The target, a YbaB/EbfC family DNA-binding protein from Pseudonocardiaceae: MTGANGLGELMRDPDEAQRKLDQWAEGLQNKAERYAAAQERTEQLRLTASSQDGAVKVTVGADGGVTDLEFGGKARTYPLEELSRQILQTMHQAQAGIANQVAEVMQETLGDEDQETRSLMIGTLRSRFPEIEEEEPPASTPPPSSSSTDAPPPPHTPREKRHEAPEDEGNSPW

The starting design, a 74-residue minibinder: SSSLEDIMDKFEPLVFMFPFMGKKGAEENLSALKSEQKRLLEALKDIISPSNYKKLEKKLNKIIDFFEKMAKSQ

Folding the sequences together gives this model.
Amino acid sequence: MTGANGLGELMRDPDEAQRKLDQWAEGLQNKAERYAAAQERTEQLRLTASSQDGAVKVTVGADGGVTDLEFGGKARTYPLEELSRQILQTMHQAQAGIANQVAEVMQETLGDEDQETRSLMIGTLRSRFPEIEEEEPPASTPPPSSSSTDAPPPPHTPREKRHEAPEDEGNSPW
Amino acid sequence: SSSLEDIMDKFEPLVFMFPFMGKKGAEENLSALKSEQKRLLEALKDIISPSNYKKLEKKLNKIIDFFEKMAKSQ
């Protein structure tokens, strides 16, 4: 981040003030343009998942919405209750990849910059599209903790760990 | 004075977090961006030349325009 440091000095030297503000605005615009590129690629994402026997195939877009649903021949062999369950499970499988795919887009467009901001953004996406974990019967009654897992990271973090570091529960940090 | 640095420091996080805030958060964030832009430009009005003021205003407007389009597409 350029520019901000010299503001007290800027009041004493208007020409230096102008140069630092120009550098700051240029940096900000460059970041906005890279974020625009990341958003554009994110909107082009299509993620497809299939059930194990191919009875159900679901494709979702970047907003998590279903854009395609296909049934294979085995779908006719399932009771409707089971088919409904497979549809939802397959949809969640497709959605579960969204945060990781956006994290990859962010890495490609932002490089090593903004690692903390990226981590916060990815956490918002993980809140909205949770990754799939092995299903277990609702252990039911454990108190409603927020999220089931995850968790561990801190000591393992290298200096720029983060594909998705957001321990956030999907809140904005404001 | 509410120094120029303070205004700039408030502006940057709004830009970085915007794409991932959902529709309600994006609308509130957009309003805050516009407010901080206005404060920044008023603080600079008598410090930088009118030509450079217009260049800065144009760059900030482009950033805000981008986020208006994103909020609309959510």
């Amino acid at each position: 981040m350029t520019g901000a440091n010299g503001l007290g000095e800027l009041m004493r030297d208007p020409d230096e003030a102008q140069r630092k503000l120009d550098q700051w605005a240029e940096g900000l615009q460059n970041k906005a343009e890279r974020y625009a590129a990341a958003q554009e690629r994110t909107e082009q994402l299509r993620l497809t998942a299939s059930s194990q026997d191919g009875a159900v195939k679901v494709t979702v877009g970047a907003d998590g919405g279903v854009t395609d649903l296909e049934f294979g021949g085995k779908a006719r062999t399932y009771p409707l209750e089971e088919l409904s369950r497979q549809i939802l499970q397959t949809m969640h499988q497709a959605q579960a990849g969204i945060a990781n795919q956006v994290a990859e887009v962010m890495q490609e467009t932002l490089g090593d910059e903004d690692q903390e901001t990226r981590s916060l953004m990815i956490g918002t996406l993980r809140s909205r599209f949770p990754e799939i974990e092995e299903e277990e019967p609702p252990a039911s009654t454990p108190p409603p903790s927020s999220s089931s897992t995850d968790a561990p990271p801190p000591p393992h973090t290298p200096r720029e760990k983060r594909h998705e570091a957001p321990e956030d529960e999907g809140n904005s940090p404001w | 004075s509410s120094s120029l640095e303070d205004i700039m420091d408030k502006f940057e996080p709004l830009v970085f977090m915007f794409p991932f805030m959902g529709k309600k958060g994006a609308e509130e964030n957009l309003s805050a961006l516009k407010s901080e832009q206005k404060r920044l430009l008023e603080a600079l009005k008598d410090i930088i030349s009118p030509s450079n003021y217009k260049k800065l205003e144009k760059k900030l407007n482009k950033i805000i325009d981008f986020f208006e389009k994103m909020a609309k597409s959510q």

The site is mostly helical. It takes in the target's stretch from Gln18 to Glu43, where nonpolar and charged side chains mingle, a second patch from Met106 to Arg128, and residues near both chain ends. The starting binder has no reliable predicted placement on it. Nothing here is measured in a lab: every structure and every effect comes from computational prediction.

The first step puts phenylalanine in place of Met70, in binder helix 3. Predicted affinity is essentially unchanged, and the starting design stays. Neither version docks convincingly, so there are no contacts to interpret.

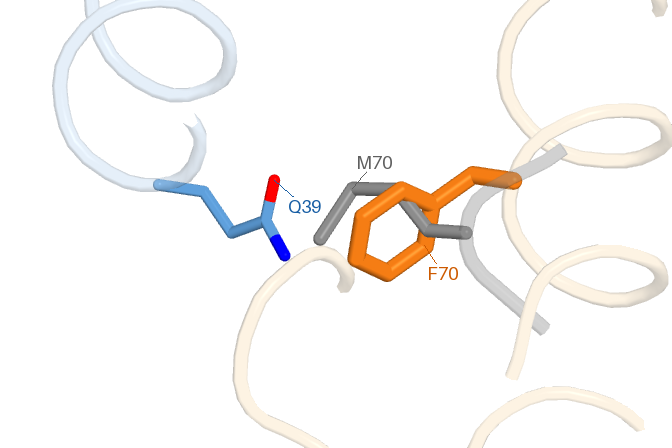
Phenylalanine in place of Met70, with the old side chain gray, the new one orange and target Gln39 blue. Each close-up shows one of several predicted models, with close polar atoms joined by dashes; the text counts only contacts that most of the models share.

Next come tyrosine in place of Pro13 and leucine in place of Phe16, both in helix 1. Predicted affinity rises sharply, and both edits are kept. The binder now has a defined placement: Leu16 rests against target Lys31, Tyr35 and Thr117, while Tyr13 grazes target Leu120. Proline lacks the backbone NH that helical hydrogen bonding needs, so its removal may steady the helix, but the two edits' contributions cannot be separated.

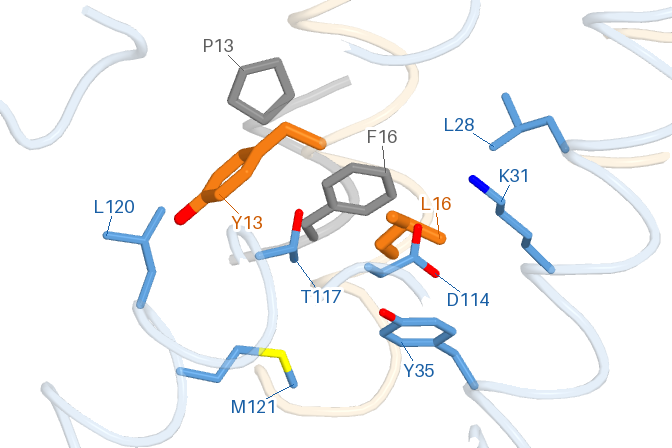
Tyrosine in place of Pro13 and leucine in place of Phe16, with target Lys31, Tyr35, Thr117 and Leu120.

With glutamate in place of Leu4, early in helix 1, the binder is predicted to bind worse, and leucine stays. Either side chain meets target Leu7, but a carboxylate is probably a poorer partner for that hydrocarbon. Binder Leu16 also loses touch with target Thr117.

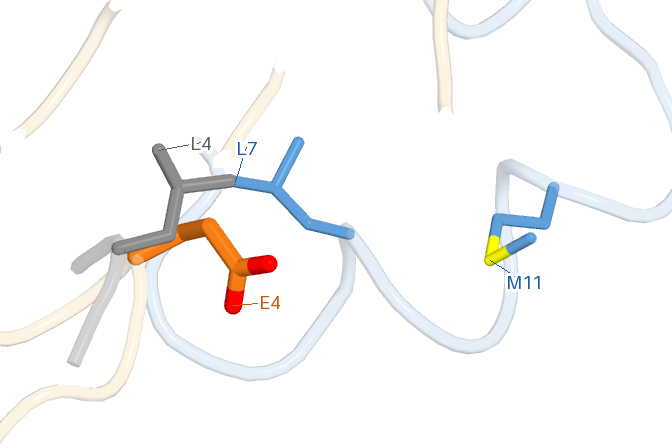
Glutamate in place of Leu4, with target Leu7 and Met11.

Tryptophan in place of Leu16 is strongly disfavored by the calculation and is dropped. The ring keeps target Lys31 but trades Tyr35 and Thr117 for Asp114. Nearby, binder Glu12 loses its salt bridge to target Lys31, and binder Val15 leaves target Ala32. The indole seems too bulky to let this part of helix 1 sit closely.

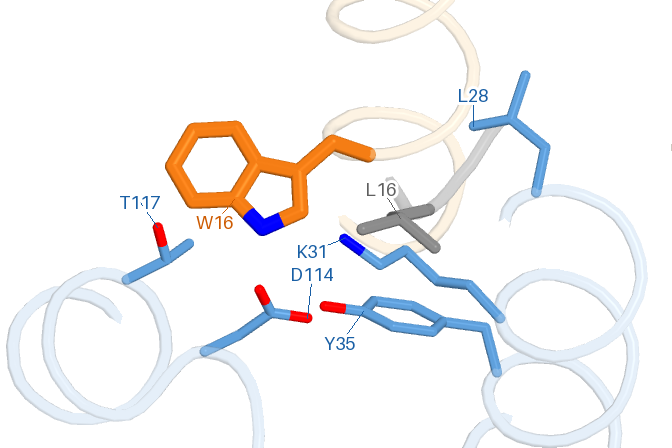
Tryptophan in place of Leu16, with target Lys31, Tyr35, Asp114 and Thr117.

Glutamine in place of Glu5, in helix 1, has a neutral predicted effect, so the best design so far stands. Glutamate touches target Ala4 and hydrogen-bonds to the backbone of Gly6, whereas glutamine touches target Gly3. These particular contacts with the target's N-terminus apparently matter little.

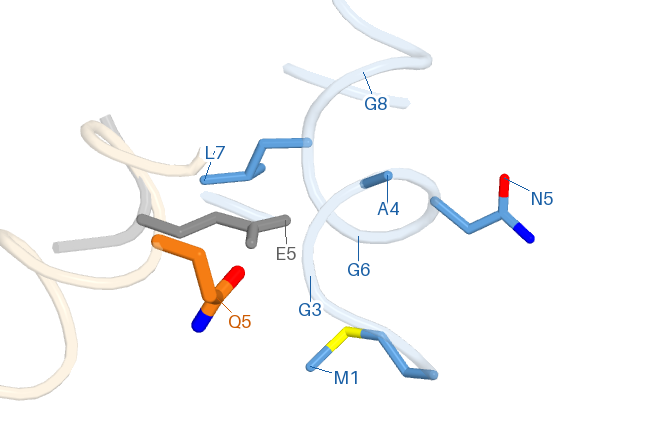
Glutamine in place of Glu5, with target Gly3, Ala4 and Gly6.

Helix 3 now receives phenylalanine in place of Leu56 and leucine in place of Lys59. The pair underperforms in silico and is set aside. Leu56 only brushes target Leu21 and Ala25, while phenylalanine presses against both and reaches Trp24. Leucine at 59, however, gives up salt bridges to target Asp22 and Glu26. The lost charge pairing plausibly outweighs the added packing.

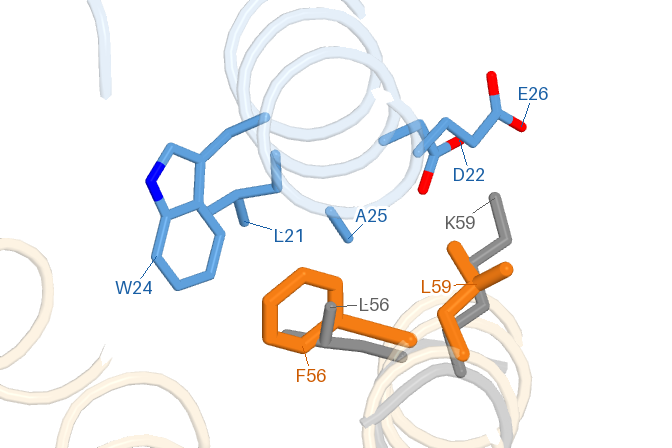
Phenylalanine in place of Leu56 and leucine in place of Lys59, with target Leu21, Asp22, Trp24, Ala25 and Glu26.

The following step combines leucine in place of Tyr13 with valine in place of Ile63, in helix 3. Predicted affinity falls, and neither is kept. Leu13 contacts target Met121 as well as Leu120, and Val63 retains target Leu28 and Gln29, so the local contacts do not explain the loss. The whole binder shifts, though, taking its Val15 and Pro19 off target Ala32 and Ala36, which may be the cost.

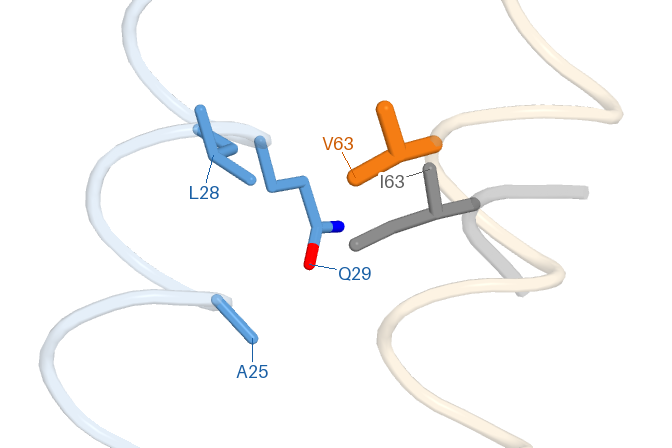
Valine in place of Ile63, with target Ala25, Leu28 and Gln29.

Serine in place of Met17, in helix 1, comes together with phenylalanine in place of Met70. The predicted effect is positive, and this becomes the best design so far. Each position keeps its target partner, Met121 and Ala36 respectively. The gains lie elsewhere: binder Tyr13 settles onto target Thr117 and Leu120, and binder Leu16 reaches target Asp114. A smaller residue at 17 may let helix 1 approach more closely. Still, Phe70 could contribute, since its earlier test was in a binder with no settled placement.

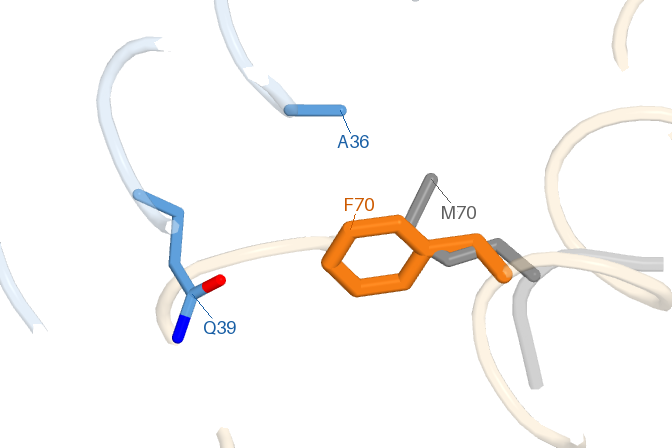
Phenylalanine in place of Met70, with target Ala36 and Gln39.

At the end of helix 1, the edits are leucine in place of Pro19 and leucine in place of Phe20. Predicted affinity falls steeply, and both are discarded. Proline touches target Tyr35, Ala36 and Gln39, of which leucine keeps only Tyr35. Phenylalanine spans target Ala38, Gln39, Thr42, Met106 and Met121, while its replacement meets just Thr117 and Met121. The ring appears to bridge the site's two helical regions, although either edit could be responsible.

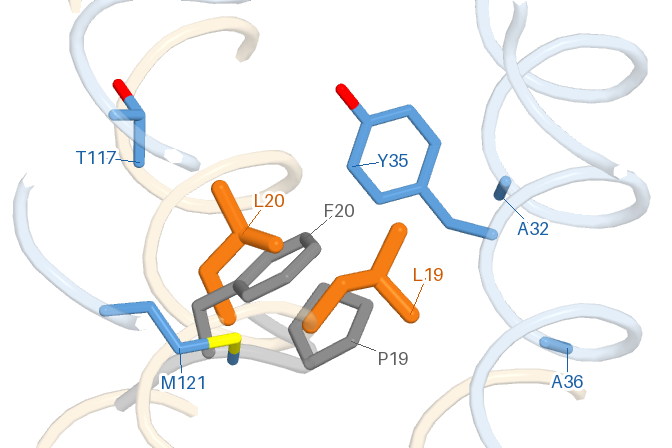
Leucine in place of both Pro19 and Phe20, the old binder overlaid on the new pose, with target Tyr35, Ala36, Thr117 and Met121.

Lysine in place of Glu5, paired with tyrosine in place of Phe66 in helix 3, is disfavored by the calculation and is not carried forward. Lys5 has no stable partner, where glutamate in this design touches target Gly3. Phe66 lies across target Ala32, Glu33 and Ala36, but tyrosine only skims the latter two, and binder Phe70 also loses Ala36. The hydroxyl may suit this alanine surface poorly, though the charge reversal at 5 cannot be excluded.

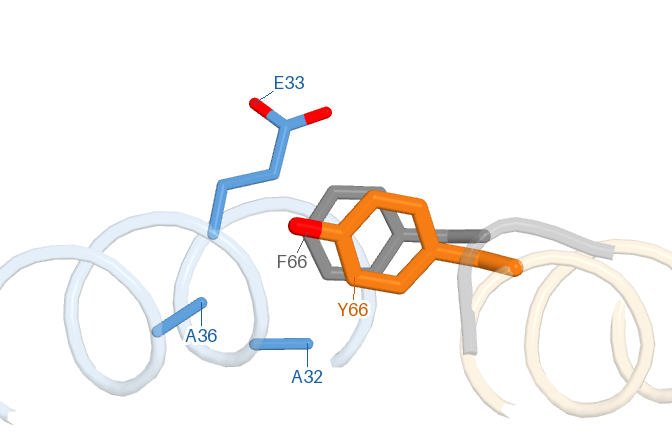
Tyrosine in place of Phe66, with target Ala32, Glu33 and Ala36.

Another helix 3 step puts leucine in place of Asn52 and alanine in place of Phe66. This design is predicted to bind far worse and is dropped. Position 52 touches target Gln18 either way. Alanine at 66 no longer reaches the target, and binder Pro19 loses target Ala36. Removing the ring is the likelier cause, though it is not tested alone.

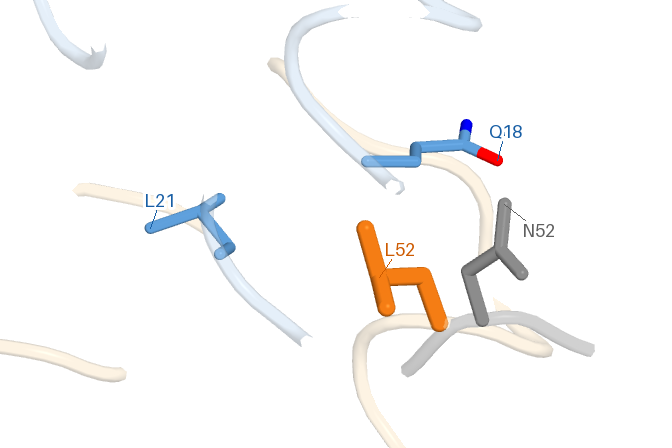
Leucine in place of Asn52, with target Gln18 and Leu21.

Leucine in place of Lys59 now appears by itself. It underperforms in silico by a wide margin, so lysine remains. Leucine still touches target Ala25 and Glu26, but the salt bridges to Asp22 and Glu26 are gone. With the edit isolated, the inference is firmer that this acidic patch needs a positive partner.

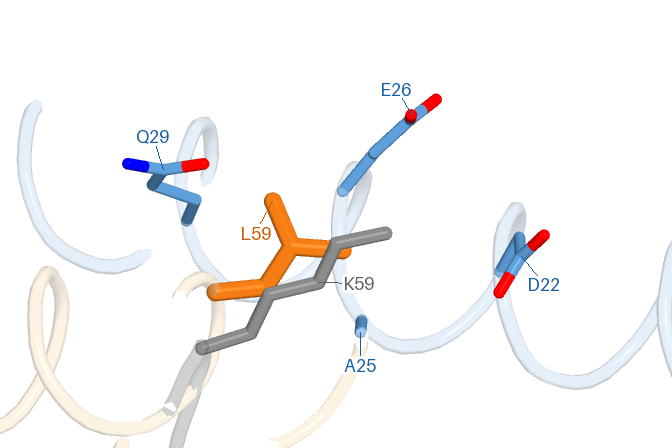
Leucine in place of Lys59, with target Asp22, Ala25 and Glu26.

Arginine in place of Gly22, in the loop after helix 1, is favored by the calculation and is kept. Glycine makes no lasting contact, whereas arginine lies against the target's C-terminal Trp174 and hydrogen-bonds to its backbone. Engaging this tail seems to outweigh any repulsion from target Arg128 close by.

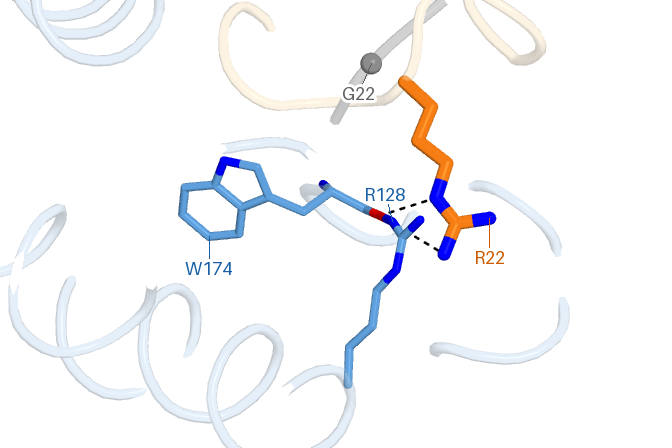
Arginine in place of Gly22, with target Arg128 and Trp174.

With glutamate in place of Asp9, in helix 1, predicted affinity holds level, and aspartate stays. The charge is conserved, and neither side chain consistently touches the target.

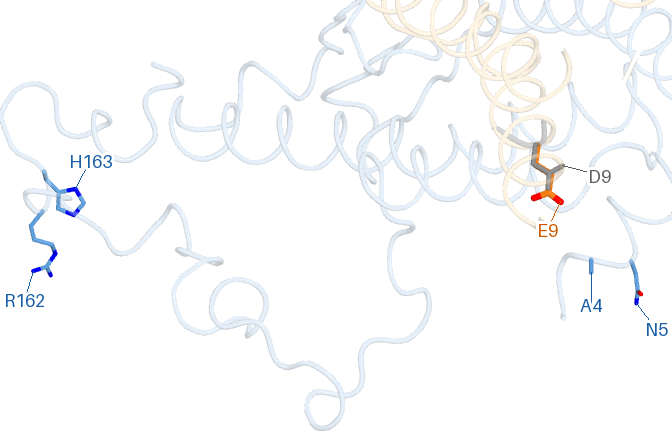
Glutamate in place of Asp9, with target Ala4, Asn5, Arg162 and His163.

Valine in place of Phe20 is combined with glutamate in place of Gln74, at the binder's C-terminus. The predicted effect is strongly negative, and both are rejected. Valine keeps only target Met121 from the ring's broad footprint, and the backbone hydrogen bond that Phe20 now makes with target Trp174 disappears. The binder shifts, pulling its Tyr13 and Leu16 off target Thr117. Position 74 loses only glancing contacts with target Gln39 and Glu43, so the missing ring is the more probable cause.

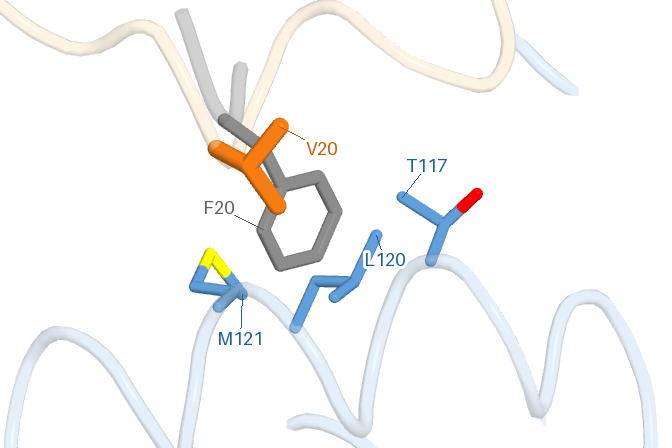
Valine in place of Phe20, the old binder overlaid on the new pose, with target Thr117, Leu120 and Met121.

The best design overall carries Tyr13, Leu16, Ser17, Arg22 and Phe70. It has a confidently modelled interface and is predicted to bind far better than the start.

Its sequence: SSSLEDIMDKFEYLVLSFPFMRKKGAEENLSALKSEQKRLLEALKDIISPSNYKKLEKKLNKIIDFFEKFAKSQ

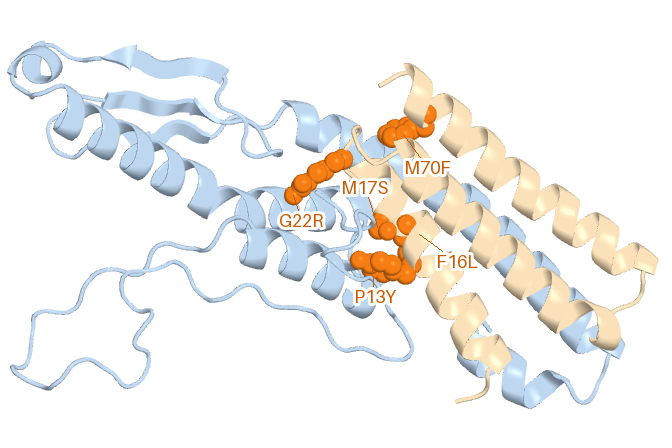
The final complex, with the target pale blue, the binder pale orange and side chains that differ from the start as orange spheres.

Against this target, the predictions favor a largely nonpolar face built from binder helices 1 and 3. Binder Met8, Phe11 and Val15 cover the target's Leu21, Trp24, Leu28 and Ala32. Leucine is preferred to tryptophan at 16, and the favored combination flanks it with tyrosine at 13 and a small serine at 17. Binder Pro19 and Phe20 fit around target Tyr35 and Gln39, with the ring reaching Met106 and Met121, while binder Phe66 and Phe70 cover the surface at target Ala36.

Around this core, the predictions favor lysine at 59 facing target Asp22 and Glu26, and arginine at 22 against target Trp174. Binder Glu12 pairs with target Lys31, though it is never varied. Conservative edits at 5 and 9 make little difference. Single edits argue against a negative charge at 4, a very bulky ring at 16 and loss of the charge at 59. Paired edits argue, less directly, against shrinking Phe20 or Phe66 and against adding a hydroxyl at 66.